Engineer: The target is a nitroreductase from the Terrabacteria group, with this sequence: MAREDLDFCYLTTVGRKSGLARTIEIWFGRERDTVYLLSGGGEEAHWVQNLQADHRVSVKLGRNTYLGTGRLISDREEDAKARRLLAAKYEEWVPGRRLSSWARNSLPIAVDLETAPVRPRTRSARPGG

The starting minibinder is: QLLFGLNLGFSSVEIDENGEYLDLVYPSSDSDKALSKAREVAEKLGFDADEIQMRLKKGIWFLRARRKEDQ

Structure prediction before any mutation:
Amino acid sequence: MAREDLDFCYLTTVGRKSGLARTIEIWFGRERDTVYLLSGGGEEAHWVQNLQADHRVSVKLGRNTYLGTGRLISDREEDAKARRLLAAKYEEWVPGRRLSSWARNSLPIAVDLETAPVRPRTRSARPGG
Amino acid sequence: QLLFGLNLGFSSVEIDENGEYLDLVYPSSDSDKALSKAREVAEKLGFDADEIQMRLKKGIWFLRARRKEDQ
């Protein structure tokens, strides 16, 4: 596997009614420790409503899962960056071209990832040493 | 949940909290591709591929299928 480009991430939010984990498959862009998402359904999408009710989320990227904090993007530069990153990755967008309807009209969301992925379940022994 | 992975052109694939509806977002106005791909996902996931609701809004297809066995 020479390529590390992933087509999807798996976002897990807490169901706002059930309190249970809910996972979706979604297109994403990544820059350093931030994952960018576009919601075509905007604030009506269940995952967006869940994320707004509880910002603590996780993102699975390949075999790694990261805890993170989800947020709506309010900064104009970050908003433009998120849309352009997704458009370039999935729609062959390049600077100088107009964004597609999807990239222009979707609601941009960021997830700030913790630096280290979640470690596998640990059986910790607490002996005096 | 992690049975998606079909890479069929949907920008997102979601099942609601009650497990009743499959919601798909297809980021193109191509209705024939949107529908044919949505039928594939619906069949794979146990939803009614013969009654897919489609709505085009601002160049984006929104598709919904209901779980087949409930009625």
């Amino acid at each position: 596997m020479a390529r590390e480009d992933l087509d999807f991430c798996y976002l897990t939010t807490v169901g706002r009614k059930s309190g249970l984990a809910r996972t979706i498959e979604i297109w994403f862009g990544r820059e350093r420790d931030t994952v960018y998402l576009l919601s075509g359904g905007g604030e009506e999408a269940h995952w967006v409503q869940n994320l707004q009710a509880d910002h603590r989320v996780s993102v699975k990227l390949g075999r790694n899962t990261y805890l993170g904090t989800g947020r709506l993007i309010s900064d104009r530069e970050e908003d433009a960056k998120a849309r352009r990153l997704l458009a370039a990755k999935y729609e062959e967008w390049v600077p100088g071209r107009r964004l597609s309807s999807w990239a222009r009209n979707s609601l941009p969301i960021a997830v700030d990832l913790e630096t280290a992925p979640v470690r596998p379940r640990t059986r910790s022994a607490r002996p005096g040493g | 949940q992690l049975l998606f992975g079909l890479n069929l052109g949907f920008s997102s694939v979601e099942i609601d909290e009650n497990g009743e509806y499959l919601d798909l977002v297809y980021p193109s106005s191509d209705s024939d591709k949107a529908l044919s791909k949505a039928r594939e996902v619906a069949e794979k996931l146990g939803f009614d591929a013969d009654e897919i609701q489609m709505r085009l809004k601002k160049g984006i297809w929104f598709l919904r299928a209901r779980r087949k066995e409930d009625q």

Analyst: All structures and binding outcomes here are computed predictions, not experimental measurements.

Engineer: Is the binder with S11T+V13T predicted to bind more strongly than the starting design?

Analyst: No, more weakly. Binder Ser11 and Val13 lie in the first strand, pairing backbone to backbone with target Trp27 and Glu25, and Ser11 also rests against Trp27 and Trp102. The variant has no reliable placement. Threonine's extra methyl might crowd position 11, but either mutation could be responsible.

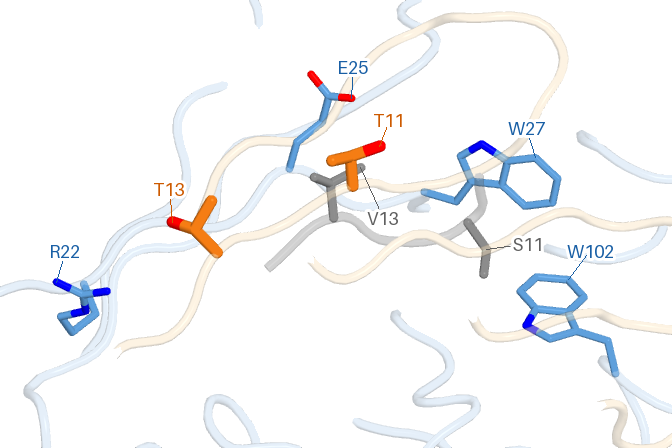
S11T+V13T is laid onto the earlier pose near target Arg22, Glu25, Trp27 and Trp102, with old side chains gray, new ones orange and target residues blue. Here and below, any dashes link polar atoms that lie close in one sampled model; some don't hold up in repeat predictions, and the text doesn't count them.

Engineer: Could V25H+F62W cost the binder some of its grip?

Analyst: Yes, the predicted grip loosens. Binder Phe62, in the fourth strand, lies against target Gly40 and Gly41, whereas tryptophan only grazes target Trp27 in a changed pose. Position 25, in the second strand, has no lasting contact either way. The larger ring may fit poorly beside the glycines, though it isn't tested alone.

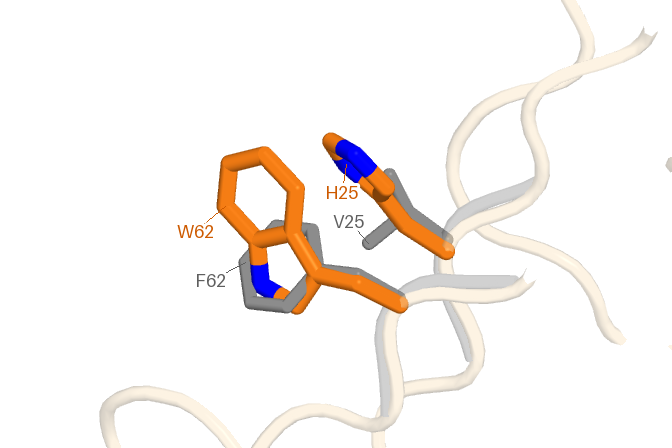
V25H+F62W is shown with the old binder laid onto the new pose.

Engineer: What's the verdict on S11F?

Analyst: Unfavourable, with weaker binding predicted. This mutation alone leaves the binder without a reliable pose. A phenyl ring might seem a good partner for target Trp27 and Trp102, but serine's spot is probably too tight to take it and preserve the strand pairing.

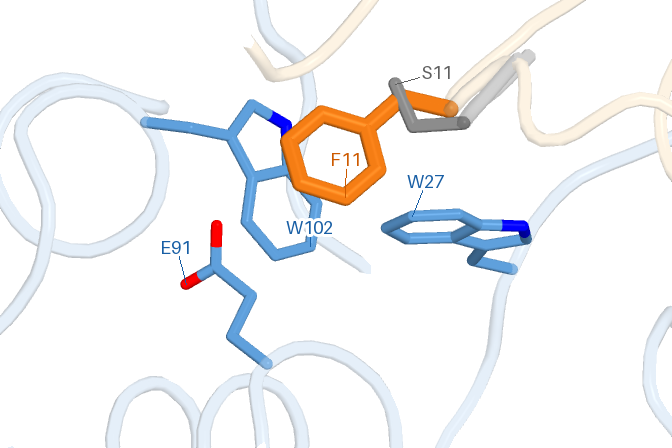
S11F is laid onto the earlier pose beside target Trp27, Glu91 and Trp102.

Engineer: Compared with the running best, does D16N improve binding?

Analyst: No, predicted binding declines. Binder Asp16, in a loop, brushes target Arg22. Asparagine loses that contact and the pose changes. Removing a negative charge near arginine could matter, but so faint a contact is thin evidence.

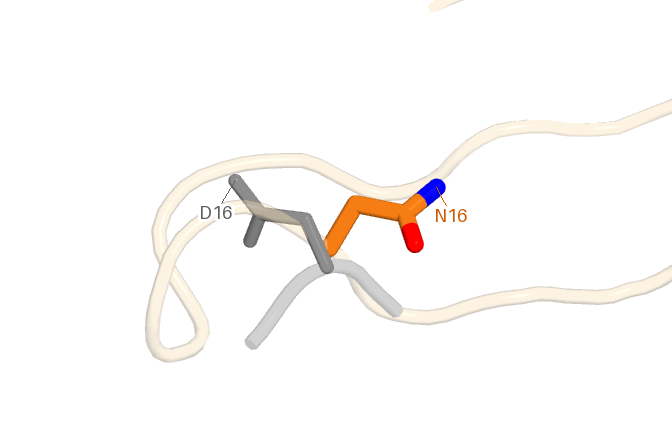
D16N is shown with the old binder laid onto the new pose.

Engineer: Would one expect D23H+P27Q to bind less well?

Analyst: Yes, weaker binding is expected. Binder Pro27, in a loop, nestles against target Trp27 and Trp102. Glutamine holds neither, and the binder sits differently. A compact residue may suit those rings better, although the mutation at binder position 23, a strand site with no lasting contact before or after, could contribute.

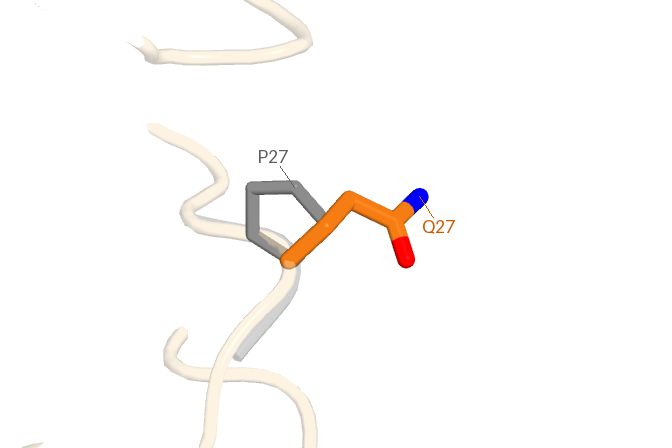
P27Q is shown with the old binder laid onto the new pose.

Engineer: Could L2D+F4N weaken the interaction?

Analyst: Yes, it is predicted to. In the binder's N-terminal loop, Leu2 skims target Tyr10 and Phe4 leans on target Glu25. Both contacts vanish in a new pose. The polar replacements remove hydrophobic surface, and aspartate adds negative charge near an acidic patch, so either might hurt.

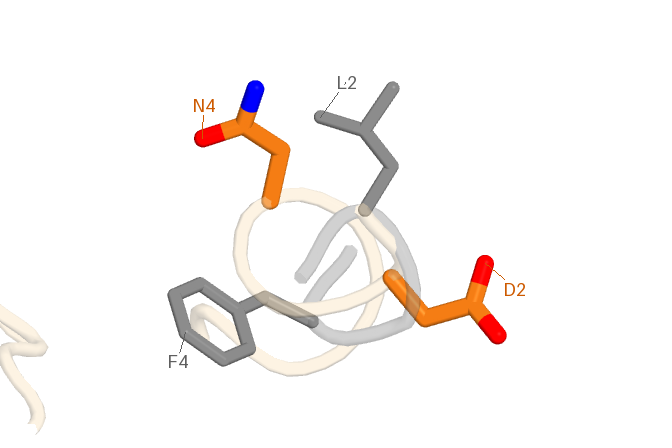
L2D+F4N is shown with the old binder laid onto the new pose.

Engineer: Is the N18D variant a stronger binder than the running best?

Analyst: Yes, it is predicted to be far stronger, and it becomes the running best. Neither residue at this binder loop position keeps a target contact, so contacts don't explain the gain. Aspartate might stabilize the turn or offer longer-range attraction, but that is conjecture.

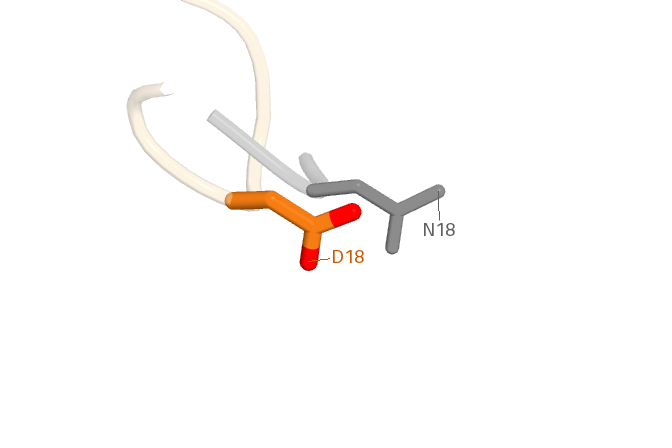
N18D is shown with no target residue close enough to be drawn.

Engineer: Could V13N+G59T cost it some grip?

Analyst: Yes, the modelled grip loosens, so both are dropped. Binder Asn13 keeps valine's backbone pairing with target Glu25 and adds a hydrogen bond to it. In a binder loop, Thr59 hydrogen-bonds and presses against target Ser101, which glycine only grazed. The added contacts don't account for the decline. Losing valine's strand preference or glycine's flexibility may outweigh them.

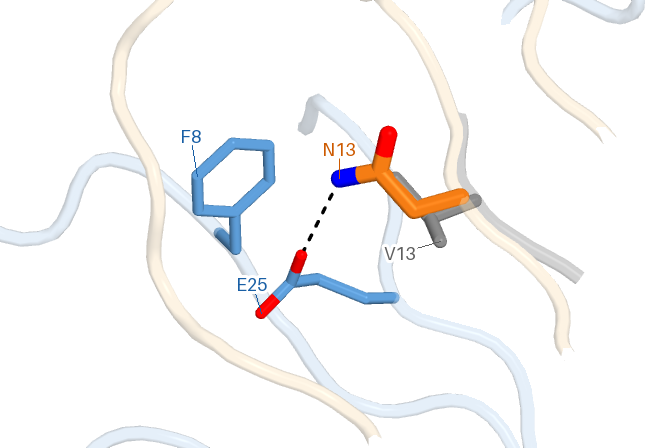
V13N is shown near target Phe8 and Glu25.

Engineer: What's the verdict on L6H+F62N?

Analyst: Favourable: predicted binding improves, and both join the running best. Binder Asn62 replaces the ring's contact with target Gly40 and Gly41 by a hydrogen bond to the Gly40 backbone. Glycine leaves its backbone accessible, which suits a small polar partner. Binder His6 lightly touches target Glu25, as leucine did, and also Phe8.

Elsewhere, binder Val25 now meets target Gly40, binder Arg55 forms a salt bridge with target Glu44, and binder Lys57 hydrogen-bonds to the target's Gly41 backbone. Removing the ring may let this face settle closer, but the two mutations aren't separated here.

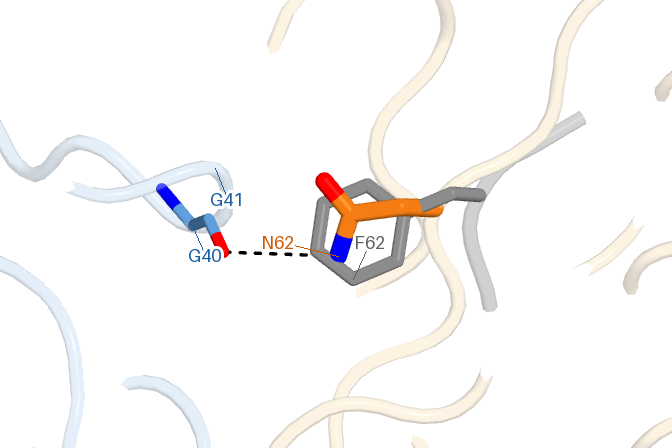
F62N is shown beside target Gly40 and Gly41.

Engineer: Against that running best, does F4K+D18W improve binding?

Analyst: No, predicted binding declines sharply. Binder Phe4 has a backbone hydrogen bond to target Glu25. Lysine loses it despite its complementary charge, and the pose shifts. Trp18 finds no lasting contact and removes the helpful aspartate, so either mutation could be costly.

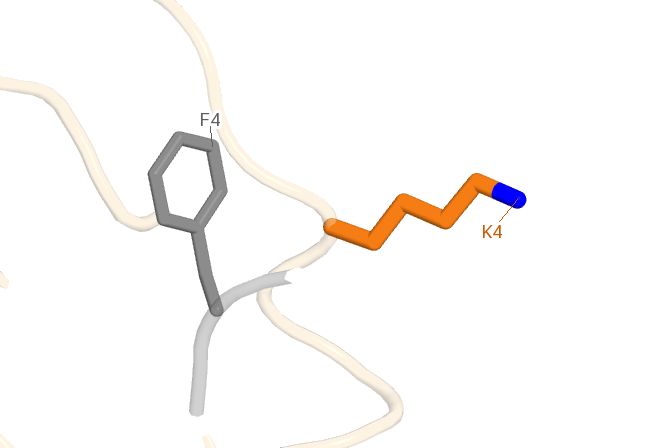
F4K is shown with the old binder laid onto the new pose.

Engineer: Would one expect F4Y+V25A to bind less well?

Analyst: Yes, much weaker binding is expected. Binder Tyr4 lies against target Tyr10 and gives up the backbone bond to Glu25. Binder Ala25 hardly reaches target Gly40, which valine covered. Even these modest changes seem to disturb the fit, though their shares are unknown.

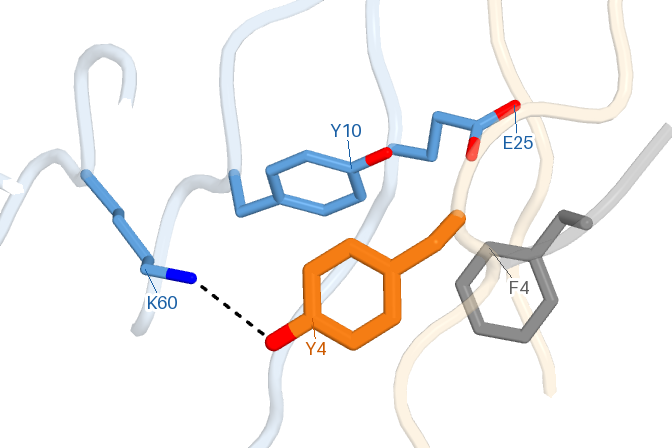
F4Y is shown near target Tyr10, Glu25 and Lys60, with the old binder laid onto the new pose.

Engineer: Could D16H+P27S weaken the interaction?

Analyst: Unlikely; it is predicted to strengthen it, and both are kept. Binder His16 retains the backbone hydrogen bond that aspartate now makes to target Arg22 and adds contact with target His46, so a negative charge isn't essential here. Binder Ser27 stays against target Trp27 and Trp102, as proline did.

Binder Asn7 also gains contact with target Asp7 and Trp27, including a hydrogen bond to the latter, while binder Glu17 leaves target Gly15. Histidine's reach or a freer loop could explain the improvement.

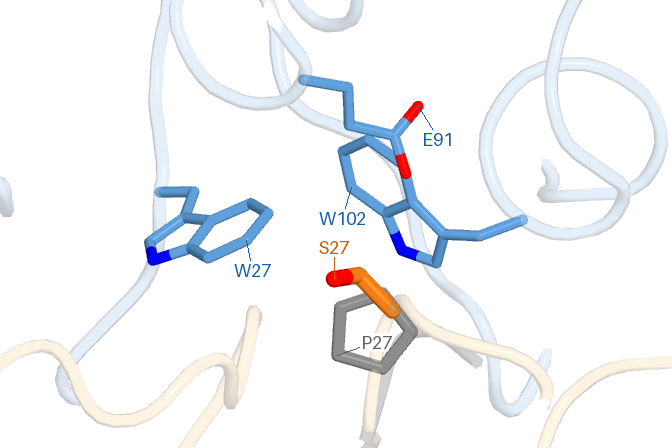
P27S is shown beside target Trp27, Glu91 and Trp102.

Engineer: Is the L3M+E17M variant a stronger binder than the running best?

Analyst: No, it is predicted to be far weaker, with no dependable pose. Binder Leu3 sits against target Ile24 and Glu25, while binder Glu17 hydrogen-bonds to target Ser18 and lies along Arg22. Methionine lacks both leucine's branching and glutamate's charge, so either loop could lose its anchor.

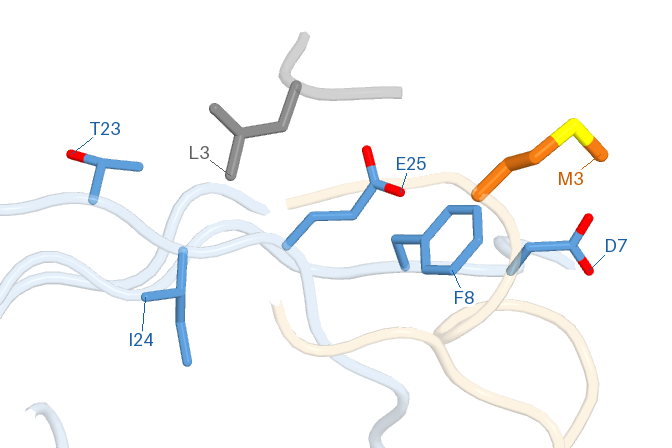
L3M is laid onto the earlier pose near target Asp7, Phe8, Thr23, Ile24 and Glu25.

Engineer: Could R55K+I60P cost it some grip?

Analyst: Yes, the predicted grip loosens. In the binder's third strand, lysine keeps the charge but loses Arg55's salt bridge to target Glu44, perhaps through shorter reach. In the fourth strand, proline keeps Ile60's contacts with target Gly40 and Trp102 but loses Asn105. Proline also lacks a backbone NH, which may unsettle the sheet.

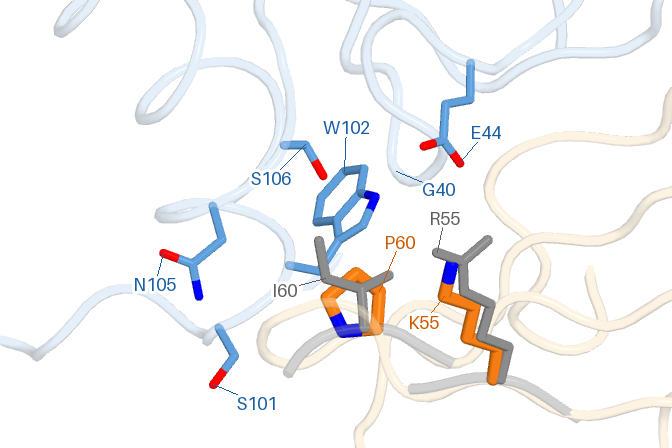
R55K+I60P is shown near target Gly40, Glu44, Ser101, Trp102, Asn105 and Ser106.

Engineer: What's the verdict on N62F?

Analyst: Very unfavourable, with much weaker binding predicted. Restoring the binder's original phenylalanine removes the hydrogen bond to target Gly40, and the ring finds no lasting contact. This isolates position 62 and supports asparagine's value in the current design.

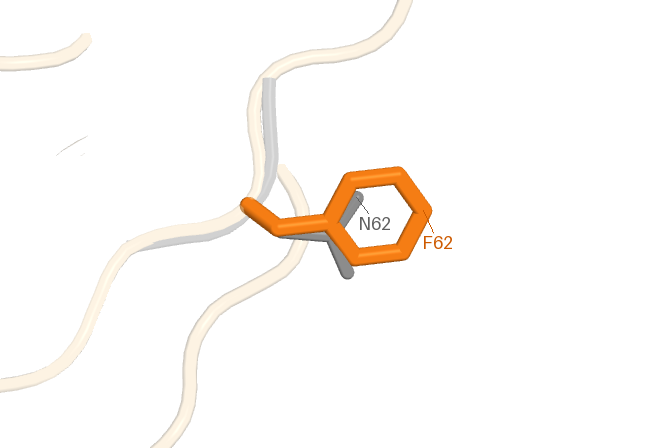
N62F is shown with the old binder laid onto the new pose.

Engineer: Compared with the running best, does S27A improve binding?

Analyst: No, predicted binding is on a par, and serine stays. Binder Ala27 rests against target Trp27 and Trp102 just as serine does, suggesting that compactness matters more than the hydroxyl.

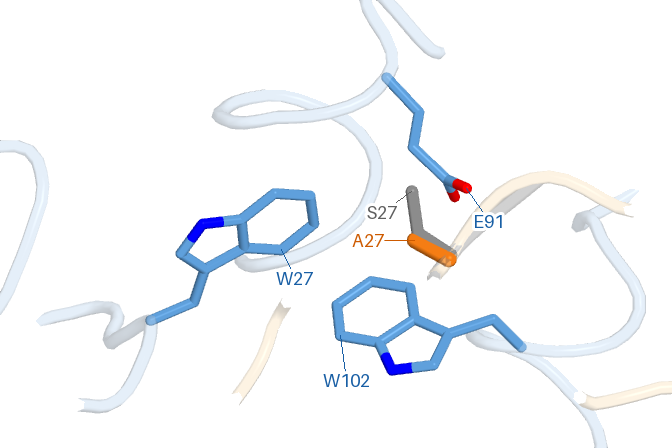
S27A is shown beside target Trp27, Glu91 and Trp102.

Engineer: Would one expect V25L to bind less well?

Analyst: Yes, much weaker binding is expected. Binder Val25's contact with target Gly40 disappears and the pose changes. Leucine is also hydrophobic, so shape is the likelier cause: valine's short, branched side chain may both fit the gap and support the strand.

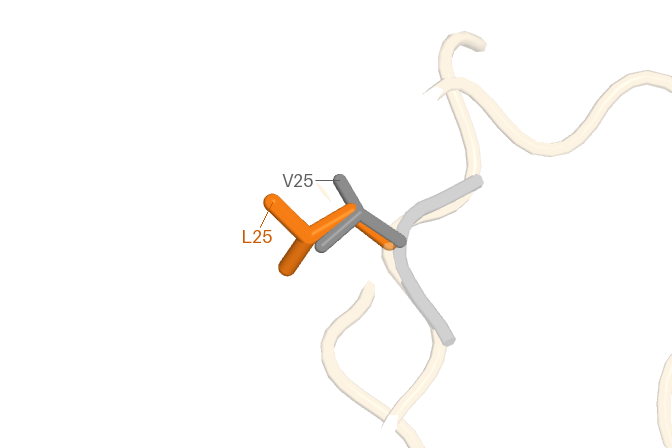
V25L is shown with the old binder laid onto the new pose.

Engineer: Which design is best overall?

Analyst: The one carrying L6H+D16H+N18D+P27S+F62N, predicted to bind far better than the start, with a confidently modelled interface: QLLFGHNLGFSSVEIHEDGEYLDLVYSSSDSDKALSKAREVAEKLGFDADEIQMRLKKGIWNLRARRKEDQ

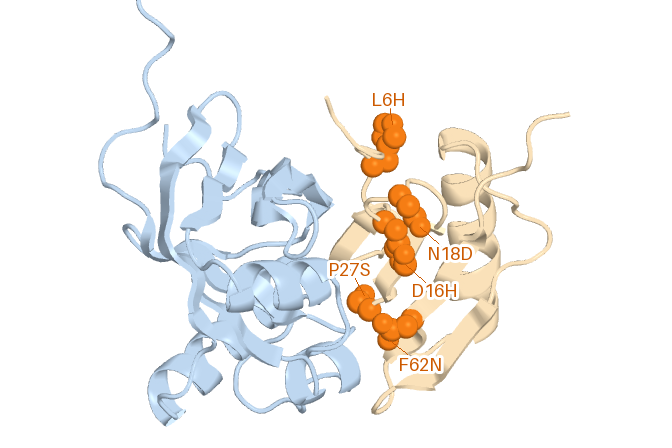
The final complex has the target in pale blue, the binder in pale orange and the side chains that differ from the start as orange spheres.

Engineer: What does this target want from a binder?

Analyst: The predictions favor a strand paired with target Glu25 and Trp27 through binder Val13 and Ser11. Around target Trp27 and Trp102, they favor small residues: serine at binder position 11, and serine or alanine at 27. At the target's Gly40 to Glu44 loop, they favor binder Val25 for close fit, Asn62 for backbone hydrogen bonding, and Arg55 and Lys57 for positive charge, with Ile60 spanning target Gly40, Trp102 and Asn105.

They also favor keeping the binder's hydrophobic Leu2, Leu3 and Phe4, and His16 and Glu17 near target Arg22, though that evidence comes from paired mutations. Binder Asp18 is favored without any direct contact. The clearest things to avoid are phenylalanine at binder position 11 or 62, leucine at 25, and assuming that extra hydrogen bonds mean a better design.